# Fitting a minibinder to a Streptomyces NlpC/P60 domain

The starting design is a helical minibinder of 80 residues that rests its fourth helix against the target, an NlpC/P60 domain-containing protein from an unclassified Streptomyces.

Target sequence: MGLPYVWGANGPSGFDCSGLTQWAYAQAGVGLPRTSQAQRYAGHRVPLSQARPGDLVAYRDDASHIAMYAGNGQVIHAPYPGAAVRYDPVGMMPVSSVTRV

Starting design: SLREEKEELLKYFEENRDKSPEEAYKIMEKFAARISKYSSRLGKRLQKLLKEFKKSKGKGSEKQFFALFAIFLVIYARLQ

Predicted starting complex, target first:
């Protein structure tokens, strides 16, 4: 179906936070909304203590950042446009919600 | 059992997230073959992604490796 957008080529392309989660779920045939704010509503809320790999972790009150839970207290995310995709602790910023798609 | 396979895949992901891109590629080939036994559609998508990784080897391959792990996370969520 659609090919992923350019990943980490040495060019200027890359993911923003919600683009990464959208792309990842598209590989399993699941469409997510484009924005991190909308992705909070693409499933049902679960408590952070019950997060499982694949759950969407939204940060800050305005859900201005979103990541994918990766297990073991870590998330995987694009921390800002153009940055390399990386792991960070789930508690790196205030978590506002966890959504299970 | 499927539940046991999901737990094993999660364990492999957690144990291997610090591996070099070359080692991660080999692990992801193994996962793609195993996932294909449960879902040919997901297995085909992972194999396509691995082919793209081979084409870009030496050019942004680290970012492609993280994309493969993101796919693994989604597959884990969907195999439940």

Along binder helix 4, Gln64 lies against target Trp7, Phe66 against Ile76 and Val85, and Ala67 against Trp23. Further on, binder Ile71 meets target Trp23, Ala24 and Gln27, Leu73 meets Met68 and Ala70, and Val74 meets Ala24, Tyr25 and Met68. Elsewhere, binder Leu10, Phe13 and Arg17 together cover target Pro53, Gln74 and Tyr87, while binder Arg45 hydrogen-bonds to the backbone of target Gln27.

Every structure and binding outcome here comes from computation rather than experiment. Each step alters the current lead, the best design so far, and is compared with it.

## Step 1: L42V and F69V

True or false: L42V with F69V would favor binding.

Prediction: False; binding is about the same, and neither change is kept. Shortening binder Leu42 in helix 3 removes its faint contact with target Gln27 and Ala28. In helix 4, Val69 leans on target Ile76, whereas Phe69 grazes target Tyr87. Binder Phe13 also loses Tyr87, so small gains and losses may cancel.

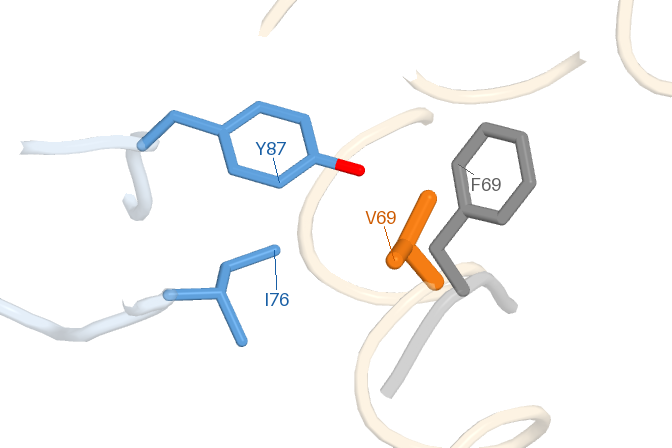
F69V near target Ile76 and Tyr87, with the old side chain gray, the new one orange and target residues blue. In every panel, a dashed line is a polar contact in that particular model; the text goes by what most predictions agree on, which may be fewer bonds.

## Step 2: V74I

Following V74I, how does the binder compare with the current lead?

Prediction: It binds worse. Binder Val74 nestles among target Ala24, Tyr25 and Met68. Isoleucine adds just one carbon, yet the variant cannot be placed reliably on the target, which suggests a site with little spare room. Valine stays.

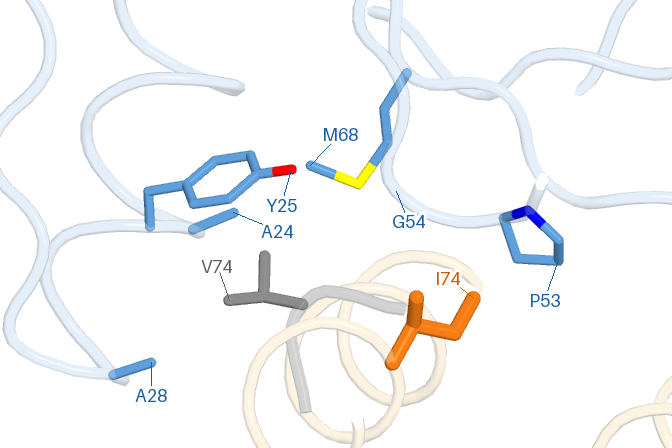
V74I with target Ala24, Tyr25 and Met68.

## Step 3: A70F and V74F

Is this binder improved by A70F with V74F?

Prediction: It appears not; binding worsens, and both changes are dropped. Binder Ala70 brushes target Ala24 and Met68, which binder Val74 also contacts from one helical turn away. Two bulky rings could hold helix 4 off this surface, but the variant's placement is uncertain and neither can be blamed alone.

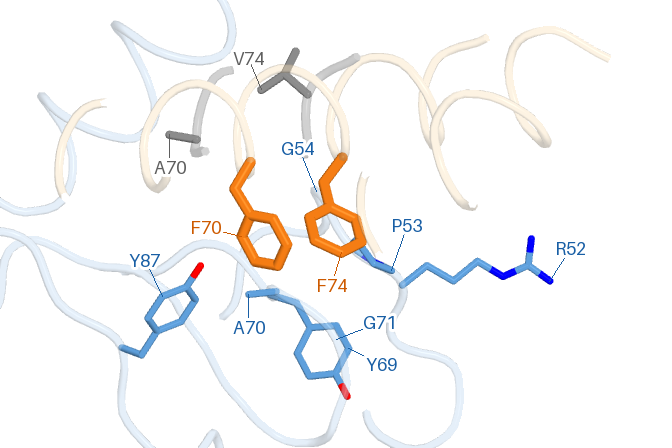
A70F and V74F overlaid on the earlier design's pose, with target Pro53, Tyr69, Ala70 and Tyr87.

## Step 4: K63R and F69Y

Is K63R with F69Y harmful or helpful to the complex?

Prediction: Neither; it is roughly neutral and is not kept. In helix 4, Lys63 skims target Gly82, whereas Arg63 lies against target Gly2, Leu3 and Pro4. Binder Tyr69 goes beyond phenylalanine's light touch, contacting target Ile76 and Tyr87 and hydrogen-bonding to the latter. However, the binder shifts and its Phe13 leaves Tyr87, perhaps offsetting these additions.

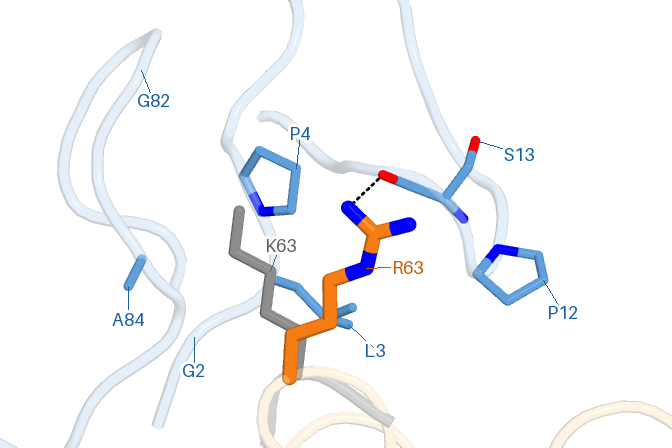
K63R with target Gly2, Leu3, Pro4 and Gly82.

## Step 5: R45A

Does binding survive R45A intact?

Prediction: No, it weakens, so arginine stays. From helix 3, binder Arg45 rests on target Gln27 and hydrogen-bonds to its backbone. Alanine's side chain has neither the reach nor a hydrogen-bond donor, a plausible reason why no dependable bound arrangement emerges.

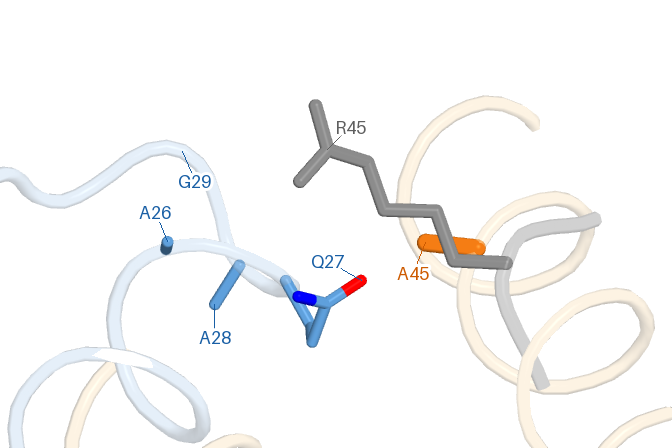
R45A beside target Gln27 and Ala28.

## Step 6: R78E

True or false: R78E would favor binding.

Prediction: False; it disfavors binding and is discarded. Binder Arg78, near the end of helix 4, only grazes target Tyr25, Ala28, Val30 and Val101. Val101 ends the modelled target chain, so its terminal carboxylate might repel glutamate, though the variant has no reliable structure to confirm this.

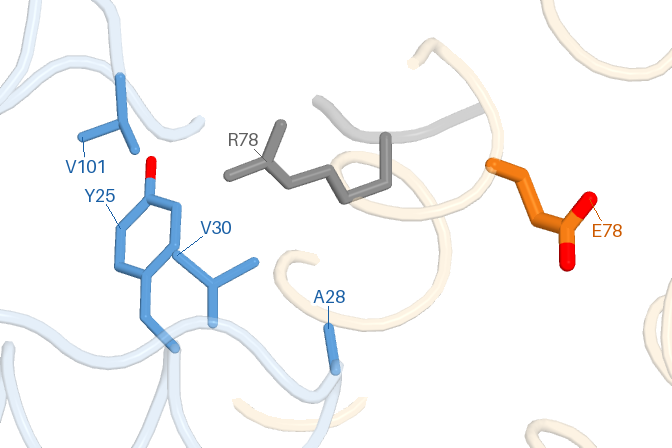
R78E overlaid on the earlier design's pose, with target Tyr25, Ala28, Val30 and Val101.

## Step 7: E14K

Following E14K, how does binding compare with that of the current lead?

Prediction: It is worse, and glutamate stays. Binder Glu14 in helix 1 makes only glancing contact with target Gly71 and Asn72, yet the lysine variant has no clear placement. The charge reversal may matter, but these contacts do not explain the loss.

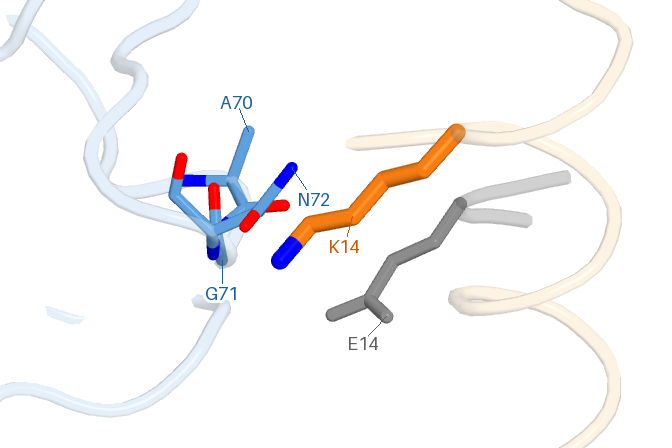
E14K overlaid on the earlier design's pose, with target Ala70, Gly71 and Asn72.

## Step 8: F53Y and F66Y

Is this binder improved by F53Y with F66Y?

Prediction: It appears so, and the variant becomes the current lead. Each change adds a hydroxyl to a ring. Binder position 53, in helix 3, has no persistent target contact before or after, while Tyr66 keeps target Val85 but gives up Ile76.

Elsewhere, binder Arg17 gains a hydrogen bond to target Gln74, Ala67 reaches target Phe15 and Leu68 reaches target Trp7, although Phe13 loses target Tyr87. The benefit may come from a subtle reseating of the interface, and it cannot be assigned to either tyrosine alone.

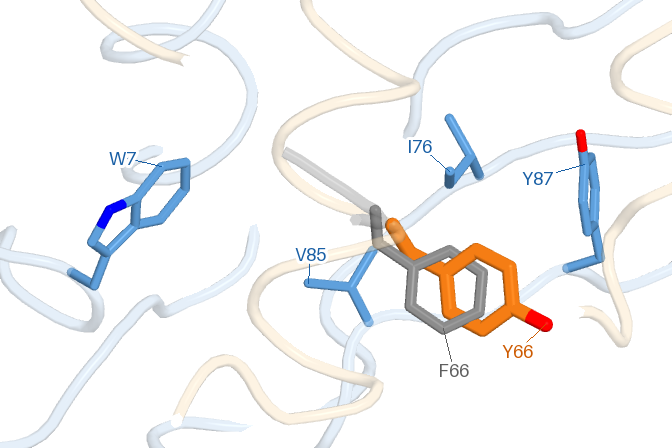
F66Y with target Trp7, Ile76, Val85 and Tyr87.

## Step 9: E62K and Y76F

Is E62K with Y76F harmful or helpful to the complex?

Prediction: Very harmful, and both changes are dropped. Neither binder Glu62 nor Tyr76, both in helix 4, touches the target consistently, yet reversing one's charge and removing the other's hydroxyl leaves no convincing complex. Direct contacts offer no explanation.

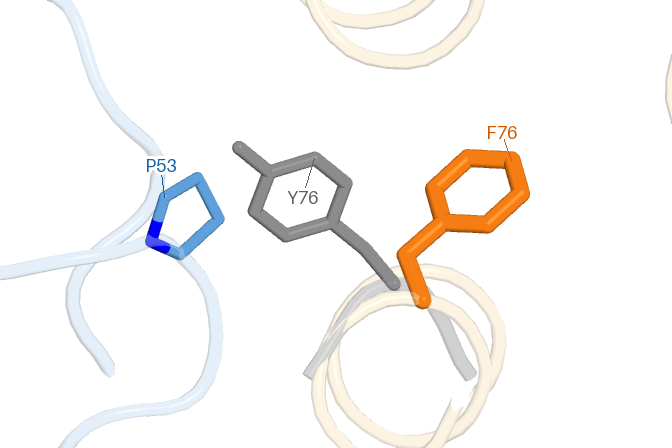
Y76F, made together with E62K, near target Pro53.

## Step 10: Y76F

Does binding survive Y76F alone intact?

Prediction: No, it weakens, so tyrosine stays. Neither ring holds a lasting target contact, but binder Ala67 loses target Phe15, hinting at an indirect role for the hydroxyl. The drop is smaller than in step 9, suggesting that E62K adds harm there.

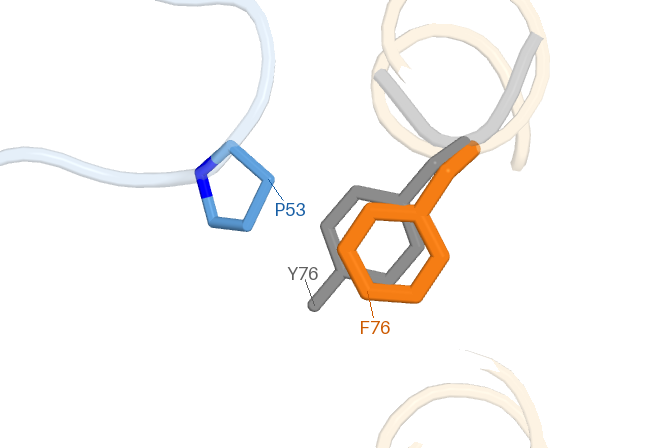
Y76F near target Pro53.

## Step 11: V74E

True or false: V74E would favor binding.

Prediction: False; it strongly disfavors binding and is discarded. Binder Val74 offers a nonpolar surface to target Ala24, Tyr25 and Met68. Glutamate would probably have to shed water there with no opposite charge to compensate, which could explain why the variant finds no definite seat.

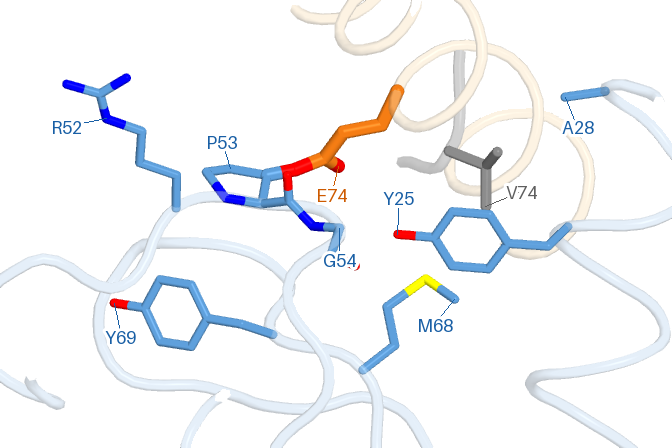
V74E with target Tyr25, Ala28, Pro53 and Met68.

## Step 12: L42W

Following L42W, how does the binder compare with the current lead?

Prediction: It binds comparably, and leucine stays. Binder Leu42 now rests on target Ala28, and the much larger tryptophan does the same without gaining partners. Together with step 1, this suggests a position tolerant of different nonpolar sizes.

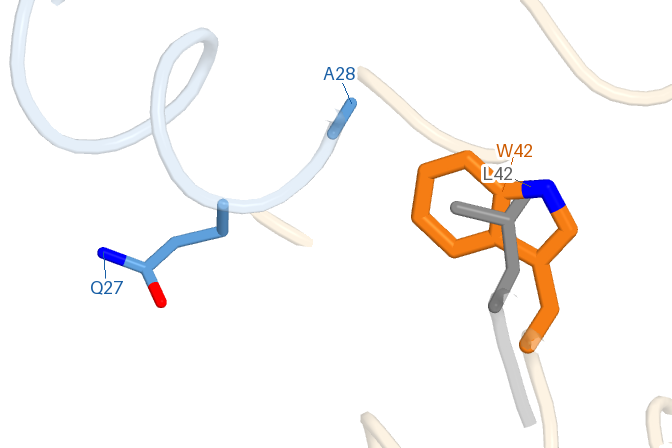
L42W beside target Gln27 and Ala28.

## Step 13: R17L and A70I

Is this binder improved by R17L with A70I?

Prediction: It appears not; binding worsens greatly, and neither change is kept. Binder Arg17, in a loop, lies on target Tyr87 and makes a hydrogen bond to Gln74 that leucine's side chain cannot. Binder Ala70 lightly touches target Leu20, Ala24, Met68 and Ile76, where branched isoleucine may not fit. Either change or both could be responsible, and no trustworthy structure separates them.

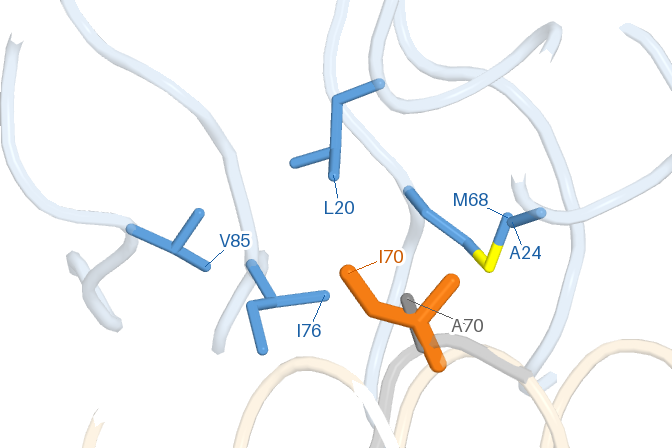
A70I with target Leu20, Ala24, Met68 and Ile76.

## Step 14: L73F

Is L73F harmful or helpful to the complex?

Prediction: Helpful, and the change joins the current lead. In helix 4, Leu73 contacts target Met68 and Ala70. Phenylalanine keeps these and extends to target Pro53, Ile76 and Tyr87. Its broad ring seems to cover this largely nonpolar patch more fully, outweighing the contact that binder Phe69 loses with Ile76.

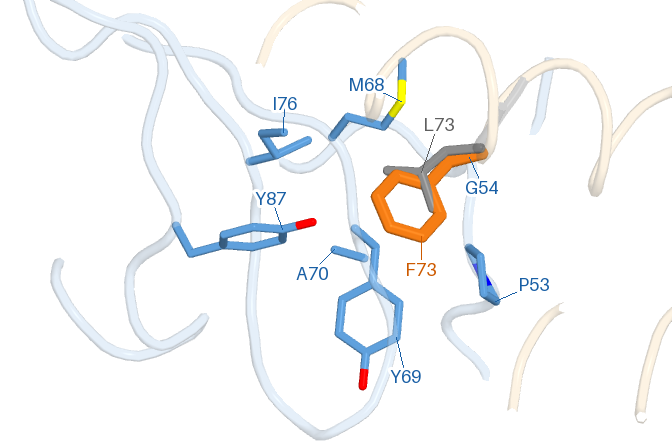
L73F with target Pro53, Met68, Ala70, Ile76 and Tyr87.

## Step 15: V74A and Y76D

Does binding survive V74A with Y76D intact?

Prediction: No, it weakens sharply, and both changes are dropped. Alanine probably underfills the space that binder Val74 occupies among target Ala24, Tyr25 and Met68. Binder Tyr76 now leans on target Pro53, and aspartate replaces that ring with a short, charged group. The variant's position is unresolved, as is each change's share of the loss.

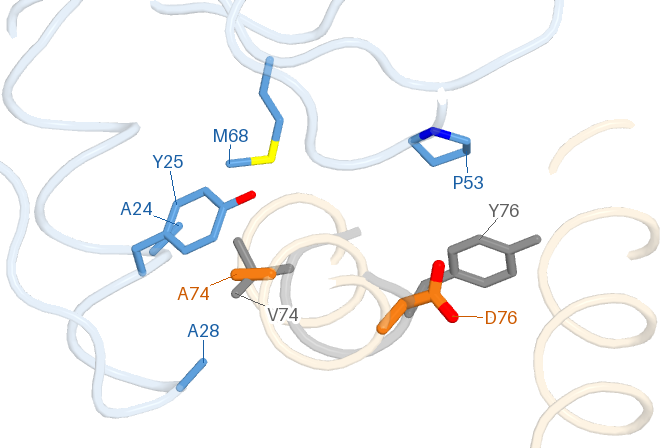
V74A and Y76D with target Ala24, Tyr25, Pro53 and Met68.

## Step 16: I71F

True or false: I71F would favor binding.

Prediction: True, by a large margin, making this the current lead. In helix 4, Ile71 contacts target Trp23 and Gln27, and phenylalanine keeps both while reaching Ala28. Binder Arg41 also gains a hydrogen bond to the backbone of target Ala28, and binder Ala70 settles against target Leu20. The flat ring may suit this target helix better, helping nearby residues close in.

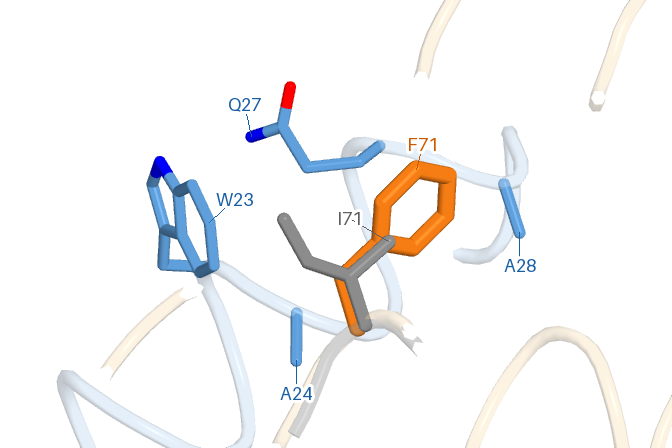
I71F with target Trp23, Ala24, Gln27 and Ala28.

## Step 17: R17Q and F71W

Following R17Q and F71W, how does the binder compare with the current lead?

Prediction: It binds far worse, with no reliable placement, and neither change is kept. Glutamine may be too short to replace binder Arg17 against target Tyr87, and tryptophan may be too large for the site that binder Phe71 fills at target Trp23, Gln27 and Ala28. Neither is tested alone, so the cause remains open.

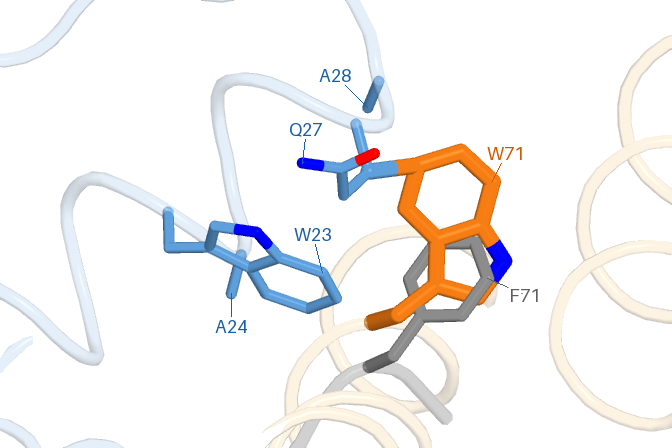
F71W with target Trp23, Ala24, Gln27 and Ala28.

## The resulting design

The best design is that of step 16, carrying F53Y, F66Y, I71F and L73F. Its interface is modelled with confidence, and it is predicted to bind far better than the start.

Final design: SLREEKEELLKYFEENRDKSPEEAYKIMEKFAARISKYSSRLGKRLQKLLKEYKKSKGKGSEKQFYALFAFFFVIYARLQ

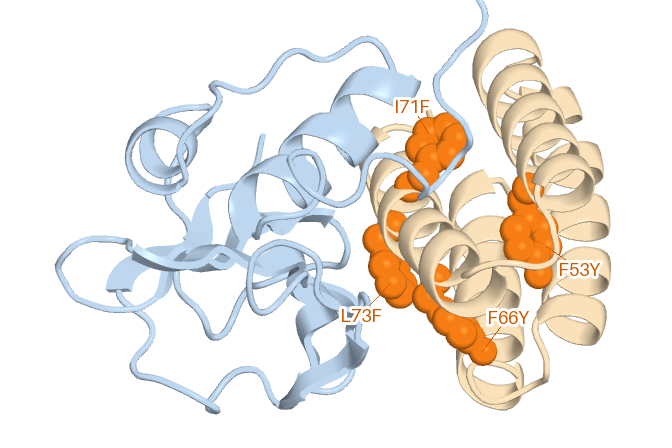
The whole final complex, with the target pale blue, the binder pale orange and side chains that differ from the start as orange spheres.

## What this target wants from a binder

The predictions favor a largely nonpolar face on helix 4, with large and small side chains in particular places. Phenylalanine suits binder position 71, against target Trp23, Gln27 and Ala28, and position 73, against target Pro53, Ala70, Ile76 and Tyr87. At binder position 74, facing target Ala24, Tyr25 and Met68, they favor valine: isoleucine and glutamate each lower predicted binding, as do pairs containing alanine or phenylalanine. Binder position 70, over target Leu20 and Met68, seems best left as alanine, though that evidence comes only from paired changes.

Around this core, the predictions favor binder Tyr53 and Tyr66 as a pair, which end up against target Trp7 and Val85 respectively, and Tyr76 beside target Pro53. They also favor keeping binder Arg45 and Arg78, which in the final model hydrogen-bond to target Gln27 and the backbone of Val101 respectively. Binder positions 42, 63 and 69 appear more forgiving.

The predictions argue against reversing the charges of binder Glu14, Arg78 and probably Glu62. Replacing binder Arg17 or enlarging Phe71 to tryptophan also looks risky, although neither effect is isolated.